User: The target is metallothionein, a cysteine-rich metal-binding protein. Where does this 79-residue minibinder sit on it?

Target: METILKSVITCPNCGHKKVEDMPTNACQFFYECENCKTVLKPKKGDCCVYCSYGTVACPPIQENKSCC

Starting binder: SADEIVAAAEREIESTVADMRERKVKHITKKQMRELALIRVNHHMAAQGGGPSDPRYRSALRRAQRIAERLLDELLAAN

Predicted complex (target, then binder):
Amino acid sequence: METILKSVITCPNCGHKKVEDMPTNACQFFYECENCKTVLKPKKGDCCVYCSYGTVACPPIQENKSCC
Amino acid sequence: SADEIVAAAEREIESTVADMRERKVKHITKKQMRELALIRVNHHMAAQGGGPSDPRYRSALRRAQRIAERLLDELLAAN
């Protein structure tokens, strides 16, 4: 199973959706929504916005590593 | 002024780094921190009616990016 690198992130503030290429060797702790300009941070318990608001876990988590 | 923009950006970057420290976040890059600084400077520059062509912009951005990279170095050293 290959690591999935694309995720559809959904902004919790405005609902805007965007397909993003996720970093393979880093955790995305902050993300600016291009529509509303809100800077997103992961939900409590997550370390990466893609885990919180995306369609798949971030690459490090998919590969059985940790972001935290 | 550039000082005000940098100070405002610094406060927000410090808050984000403190959250990362509390959650024990690893694997953050200097490129990501420079992007955070860019985001914050742009927000505060726009709030003051300025933009990328403002003569204060390059200096404020460079200063905020150095602060963000220093804070990342400190975060990683503490882990």
């Amino acid at each position: 199973m290959e690591t999935i690198l694309k995720s559809v992130i959904t902004c919790p503030n405005c609902g805007h959706k965007k397909v993003e290429d996720m970093p393979t060797n880093a955790c995305q702790f902050f993300y600016e929504c291009e529509n509303c300009k809100t800077v997103l941070k992961p939900k409590k318990g997550d370390c990466c916005v893609y885990c919180s608001y995306g369609t798949v876990a971030c690459p490090p988590i998919q590969e059985n590593k940790s972001c935290c | 002024s550039a000082d005000e923009i940098v100070a405002a950006a610094e406060r927000e970057i410090e808050s984000t780094v403190a959250d990362m420290r509390e959650r024990k976040v690893k694997h953050i890059t200097k490129k990501q921190m420079r992007e955070l600084a860019l985001i914050r400077v742009n927000h505060h520059m726009a709030a003051q009616g300025g933009g990328p062509s403002d003569p204060r912009y390059r200096s404020a951005l460079r200063r905020a990016q150095r602060i963000a990279e220093r804070l990342l170095d400190e975060l990683l050293a503490a882990n």

Expert: The site is mostly loops, including the target's A26 to F30, K41 to D46 and its tail around C67, plus strand residues E32 and V39. The binder meets it with helices 1 and 2 and the loop between them. Every structure and outcome here is computed, and none is measured.

User: What happens with T16→I and H27→M in the binder?

Expert: Predicted affinity rises, and this candidate becomes the running best. On helix 1, I16 rests against target F29, as threonine does. In the loop, M27 keeps the backbone hydrogen bond to target C27 and trades the target's S66 and C67 for N25 and P60. A flexible, nonpolar chain may fit there better, though the replacements are not tested separately.

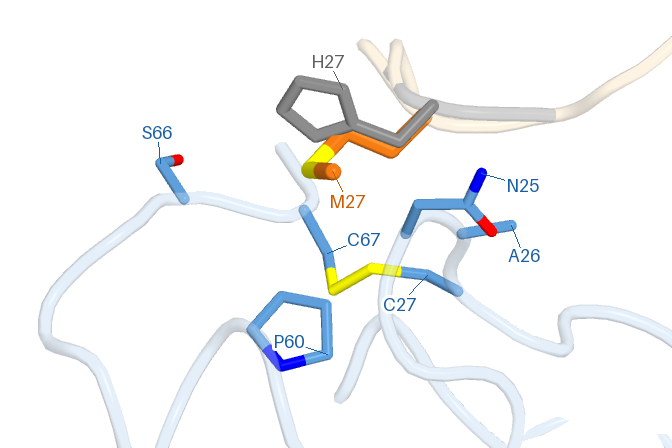
H27→M, with the old side chain gray, the new one orange, and target N25, A26, C27, P60, S66 and C67 blue. In every panel, a dashed line is a polar contact in that particular model; the discussion ignores those that don't recur across predictions.

User: And I16→M with T29→V?

Expert: The pair brings a predicted loss and is dropped. M16 reaches beyond target F29 to F30 and K41, and loop residue V29 settles against target A26. However, binder Q32 loses its hydrogen bond to target Q28, and binder R23 sits near the similarly positive target K41, which may outweigh the added packing.

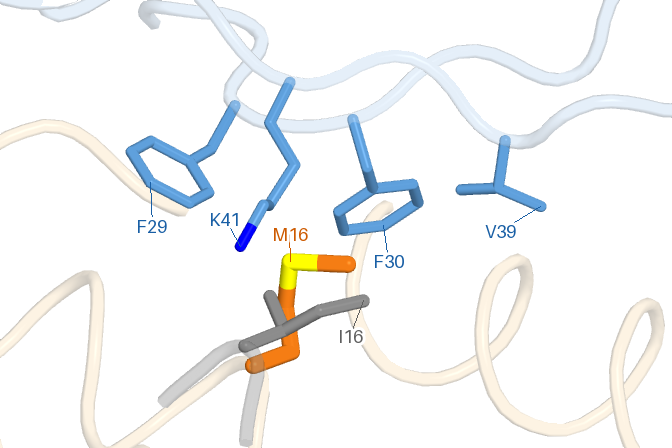
I16→M beside target F29, F30, V39 and K41.

User: How about V25→M and E35→R?

Expert: The modelled interaction gets stronger, and both carry forward. In the loop, M25 keeps target F29 and extends to C47, C67 and C68. On helix 2, where glutamate has no steady partner, R35 forms a salt bridge with target E32. Either longer reach or complementary charge could be responsible.

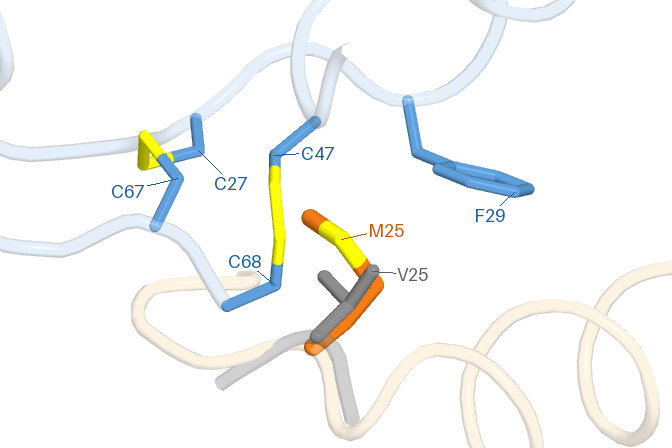
V25→M among target C27, F29, C47, C67 and C68.

User: What do D19→E and Q32→V do?

Expert: Predicted affinity falls sharply, so neither stays. On helix 1, E19 preserves the salt bridge to target K41. On helix 2, V32 touches target F30 but cannot make glutamine's hydrogen bonds to the target's Q28 and C27 backbone, which seems the likelier cause.

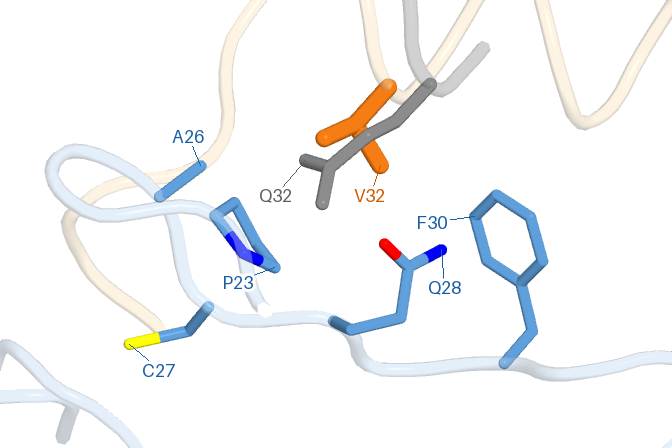
Q32→V near target C27, Q28 and F30.

User: What about D73→E?

Expert: Predicted affinity is essentially unchanged, and the running best keeps D73. Neither side chain at this helix 3 position has lasting contact with the target.

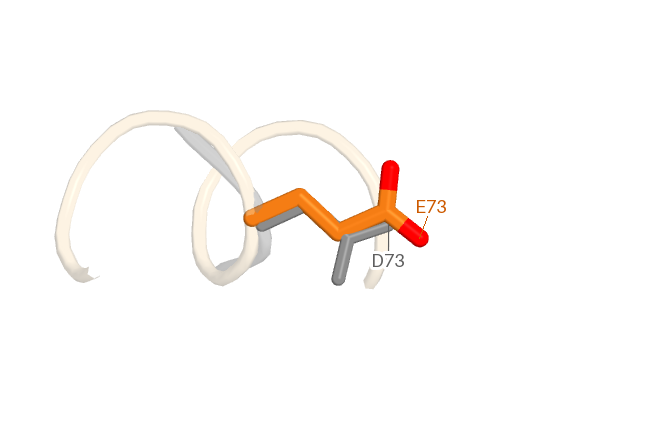
D73→E, with no target residue close enough to draw.

User: And K26→L?

Expert: The predicted effect is negative, so lysine stays. Binder K26 lies against target C67 and shares a backbone hydrogen bond with it, whereas L26 only grazes it. Leucine has the same backbone atoms, so the lost bond suggests a shift in the loop.

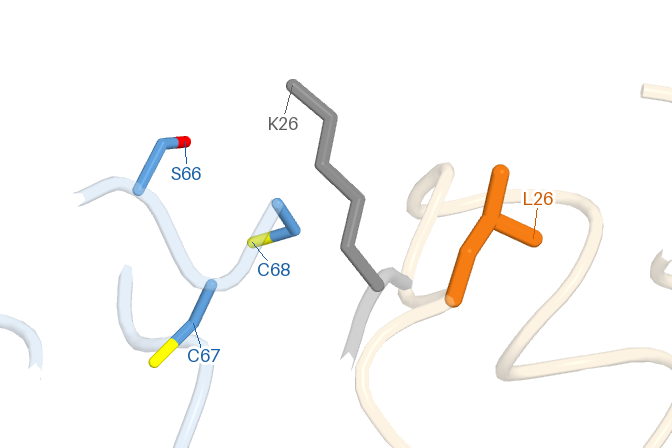
K26→L beside target S66, C67 and C68.

User: How does R40→F fare?

Expert: It gives a predicted gain and joins the running best. Arginine at this helix 2 position hardly reaches target V39, while phenylalanine packs against it, plausibly a better match for a nonpolar side chain. Binder I16 also gains contact with target K41, and binder H43 a hydrogen bond to target E32.

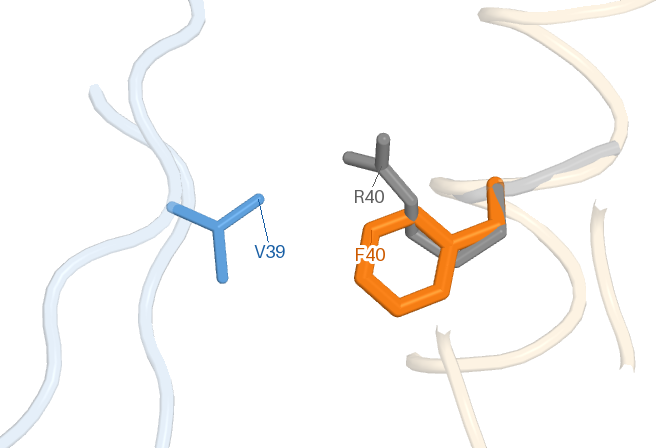
R40→F next to target V39.

User: What follows from M33→Q with F40→L?

Expert: The modelled interaction gets much weaker, and the candidate is set aside. On helix 2, residue 33 only brushes target F30 either way. L40 loses target V39, perhaps for lack of reach, and binder Q32 loses its bond to target Q28. The blame cannot be divided between the replacements.

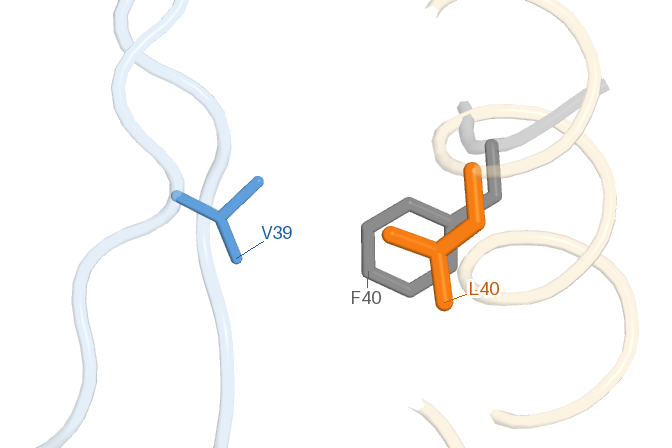
F40→L next to target V39.

User: And L36→S?

Expert: That is a large predicted loss, so leucine remains. On helix 2, S36 still touches target F30, but a small polar side chain probably covers the ring poorly. Elsewhere, binder I16 loses target K41 and binder M25 loses target C67.

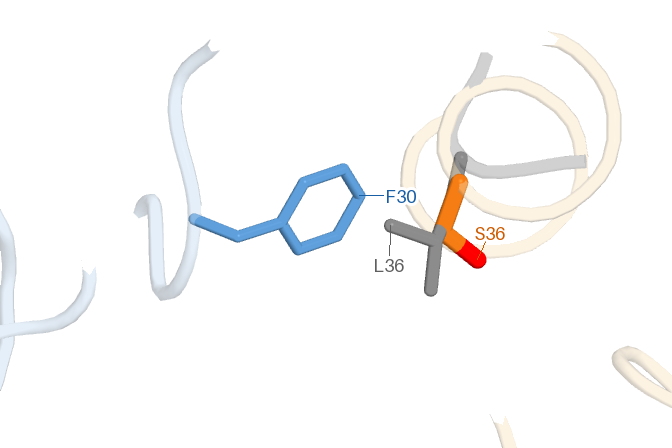
L36→S beside target F30.

User: What about L36→R?

Expert: Predicted affinity again falls steeply, and leucine is kept. R36 also contacts target F30, so contact alone is not enough. With both a small polar residue and a long charged one faring badly, this spot appears to need nonpolar packing.

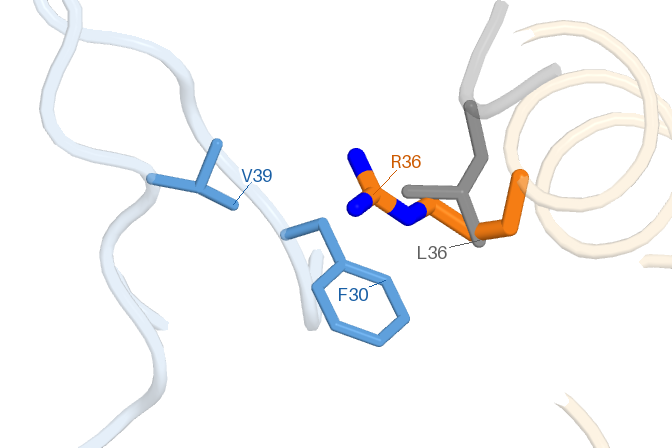
L36→R with target F30 and V39.

User: What does A9→V do?

Expert: The predicted effect is neutral, and valine is not adopted. This helix 1 position makes no steady target contact with either side chain.

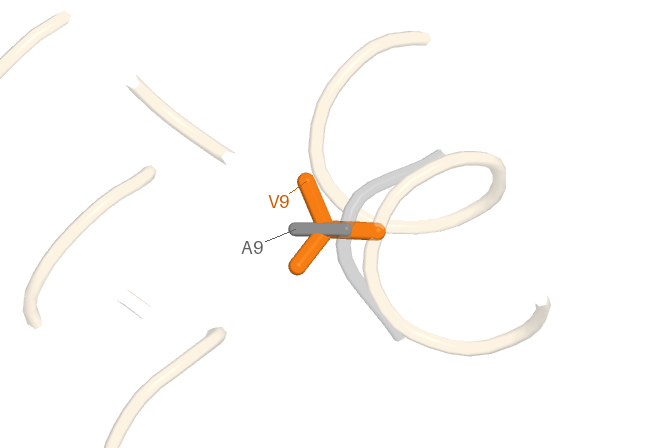
A9→V, with no target residue near enough to show.

User: How about K24→R and I39→E?

Expert: The predicted effect is strongly negative, and both are discarded. Loop residue 24 only skims the target's tail in either form. On helix 2, E39 puts a negative charge beside target E32, which loses its salt bridge with binder R35 and its hydrogen bond with binder H43. Repulsion is the likely explanation.

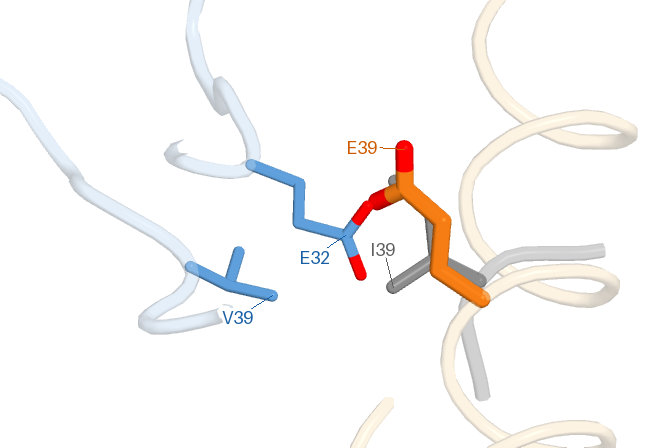
I39→E near target E32 and V39.

User: And K26→D with I39→R?

Expert: The predicted loss is large, leaving the running best as it is. Binder K26 normally holds target C67, and binder I39 lies against target E32. This candidate cannot be placed reliably on the target, so there are no new contacts to explain the result.

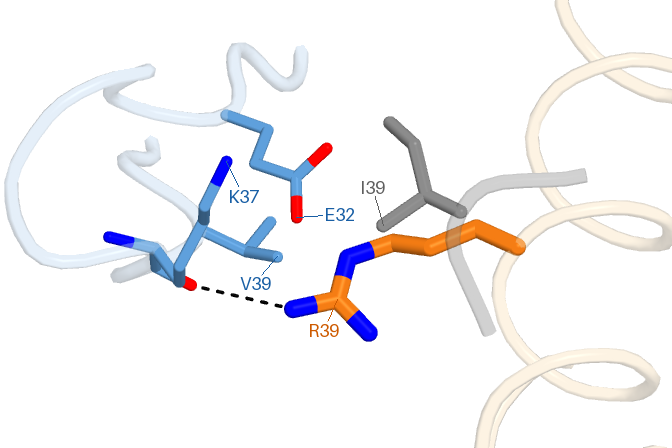
I39→R with target E32, K37 and V39.

User: What happens with I16→A and R23→V?

Expert: The modelled interaction gets weaker, so neither is kept. A16 loses isoleucine's contacts with target F29 and K41. Further along helix 1, V23 gives up arginine's hydrogen bonds to the target backbone at P42, K43 and D46. This pair alone cannot show which matters.

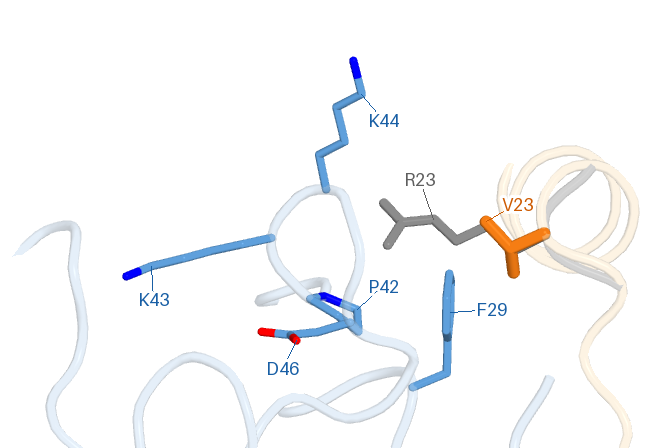
R23→V near target F29, P42, K43 and D46.

User: What about M20→T with M27→L?

Expert: Predicted affinity falls, and both methionines stay. On helix 1, T20 keeps target F29 but loses F30, while L27 keeps its backbone bond to target C27 but loses N25. Binder D19's salt bridge to target K41 also disappears. The shorter side chains may span this surface less well.

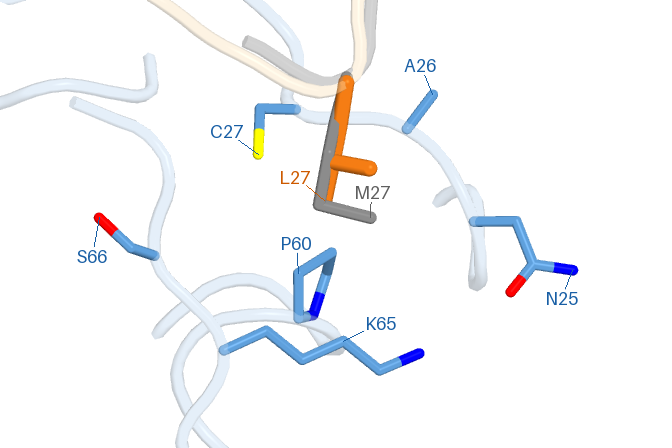
M27→L among target N25, A26, C27 and P60.

User: And Q32→V with F40→I?

Expert: The modelled interaction becomes far weaker, and the pair is dropped. V32 again lacks the hydrogen bonds to target C27 and Q28, and I40, like leucine, loses target V39. Both plausibly contribute.

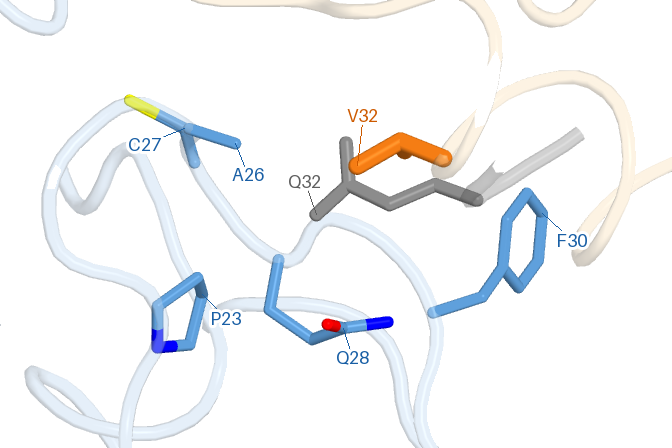
Q32→V beside target A26, C27, Q28 and F30.

User: What does R23→V do alone?

Expert: Predicted affinity holds about level, and the running best keeps arginine. V23 gives up target F29 and the backbone hydrogen bonds but meets target C68, while binder I16 and M33 gain target F30. Those bonds seem dispensable or compensated, which points to I16→A, alone or in combination, in the earlier predicted loss.

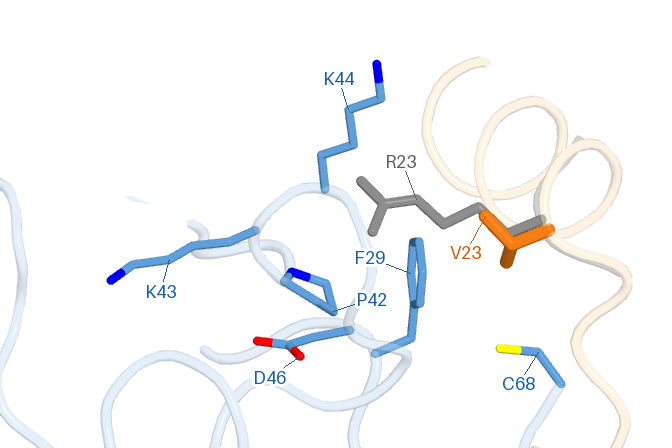
R23→V with target F29, P42, K43, D46 and C68.

User: Which design is best overall?

Expert: The one carrying T16→I, V25→M, H27→M, E35→R and R40→F. It shows a large predicted gain over the start, and its interface is modelled with confidence.

Final binder: SADEIVAAAEREIESIVADMRERKMKMITKKQMRRLALIFVNHHMAAQGGGPSDPRYRSALRRAQRIAERLLDELLAAN

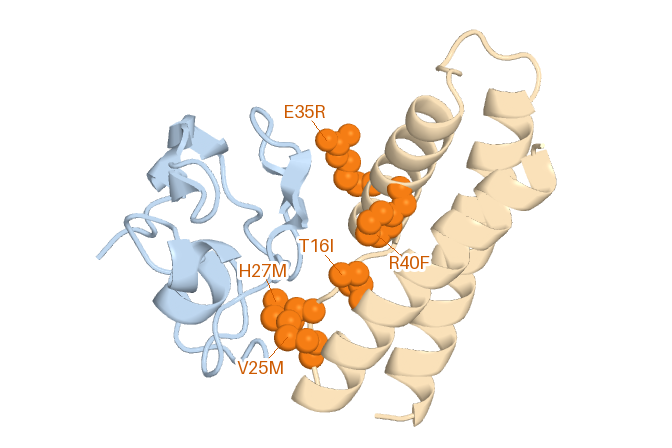
The whole final complex, with the target pale blue, the binder pale orange and side chains that differ from the start as orange spheres.

User: What does this target want from a binder?

Expert: The predictions favor nonpolar cover for the target's F29 and F30, supplied by binder I16, M20, M25 and L36, and an aromatic ring at binder position 40 against target V39. In the loop, they favor long, flexible side chains at 25 and 27, with binder K26 and M27 bonding backbone to backbone with target C67 and C27. The evidence is most direct for binder K26, L36 and F40, where single replacements isolate the effect.

Around that core, the favored design pairs binder Q32 with target C27 and Q28, binder D19 with target K41, and binder R35 and H43 with target E32, beside an uncharged binder I39. The predictions argue against polar or charged residues at binder position 36 and leucine at 26. Less certainly, because these come in pairs, they also disfavor charge at 39, valine at 32, alanine at 16, and leucine or isoleucine at 40.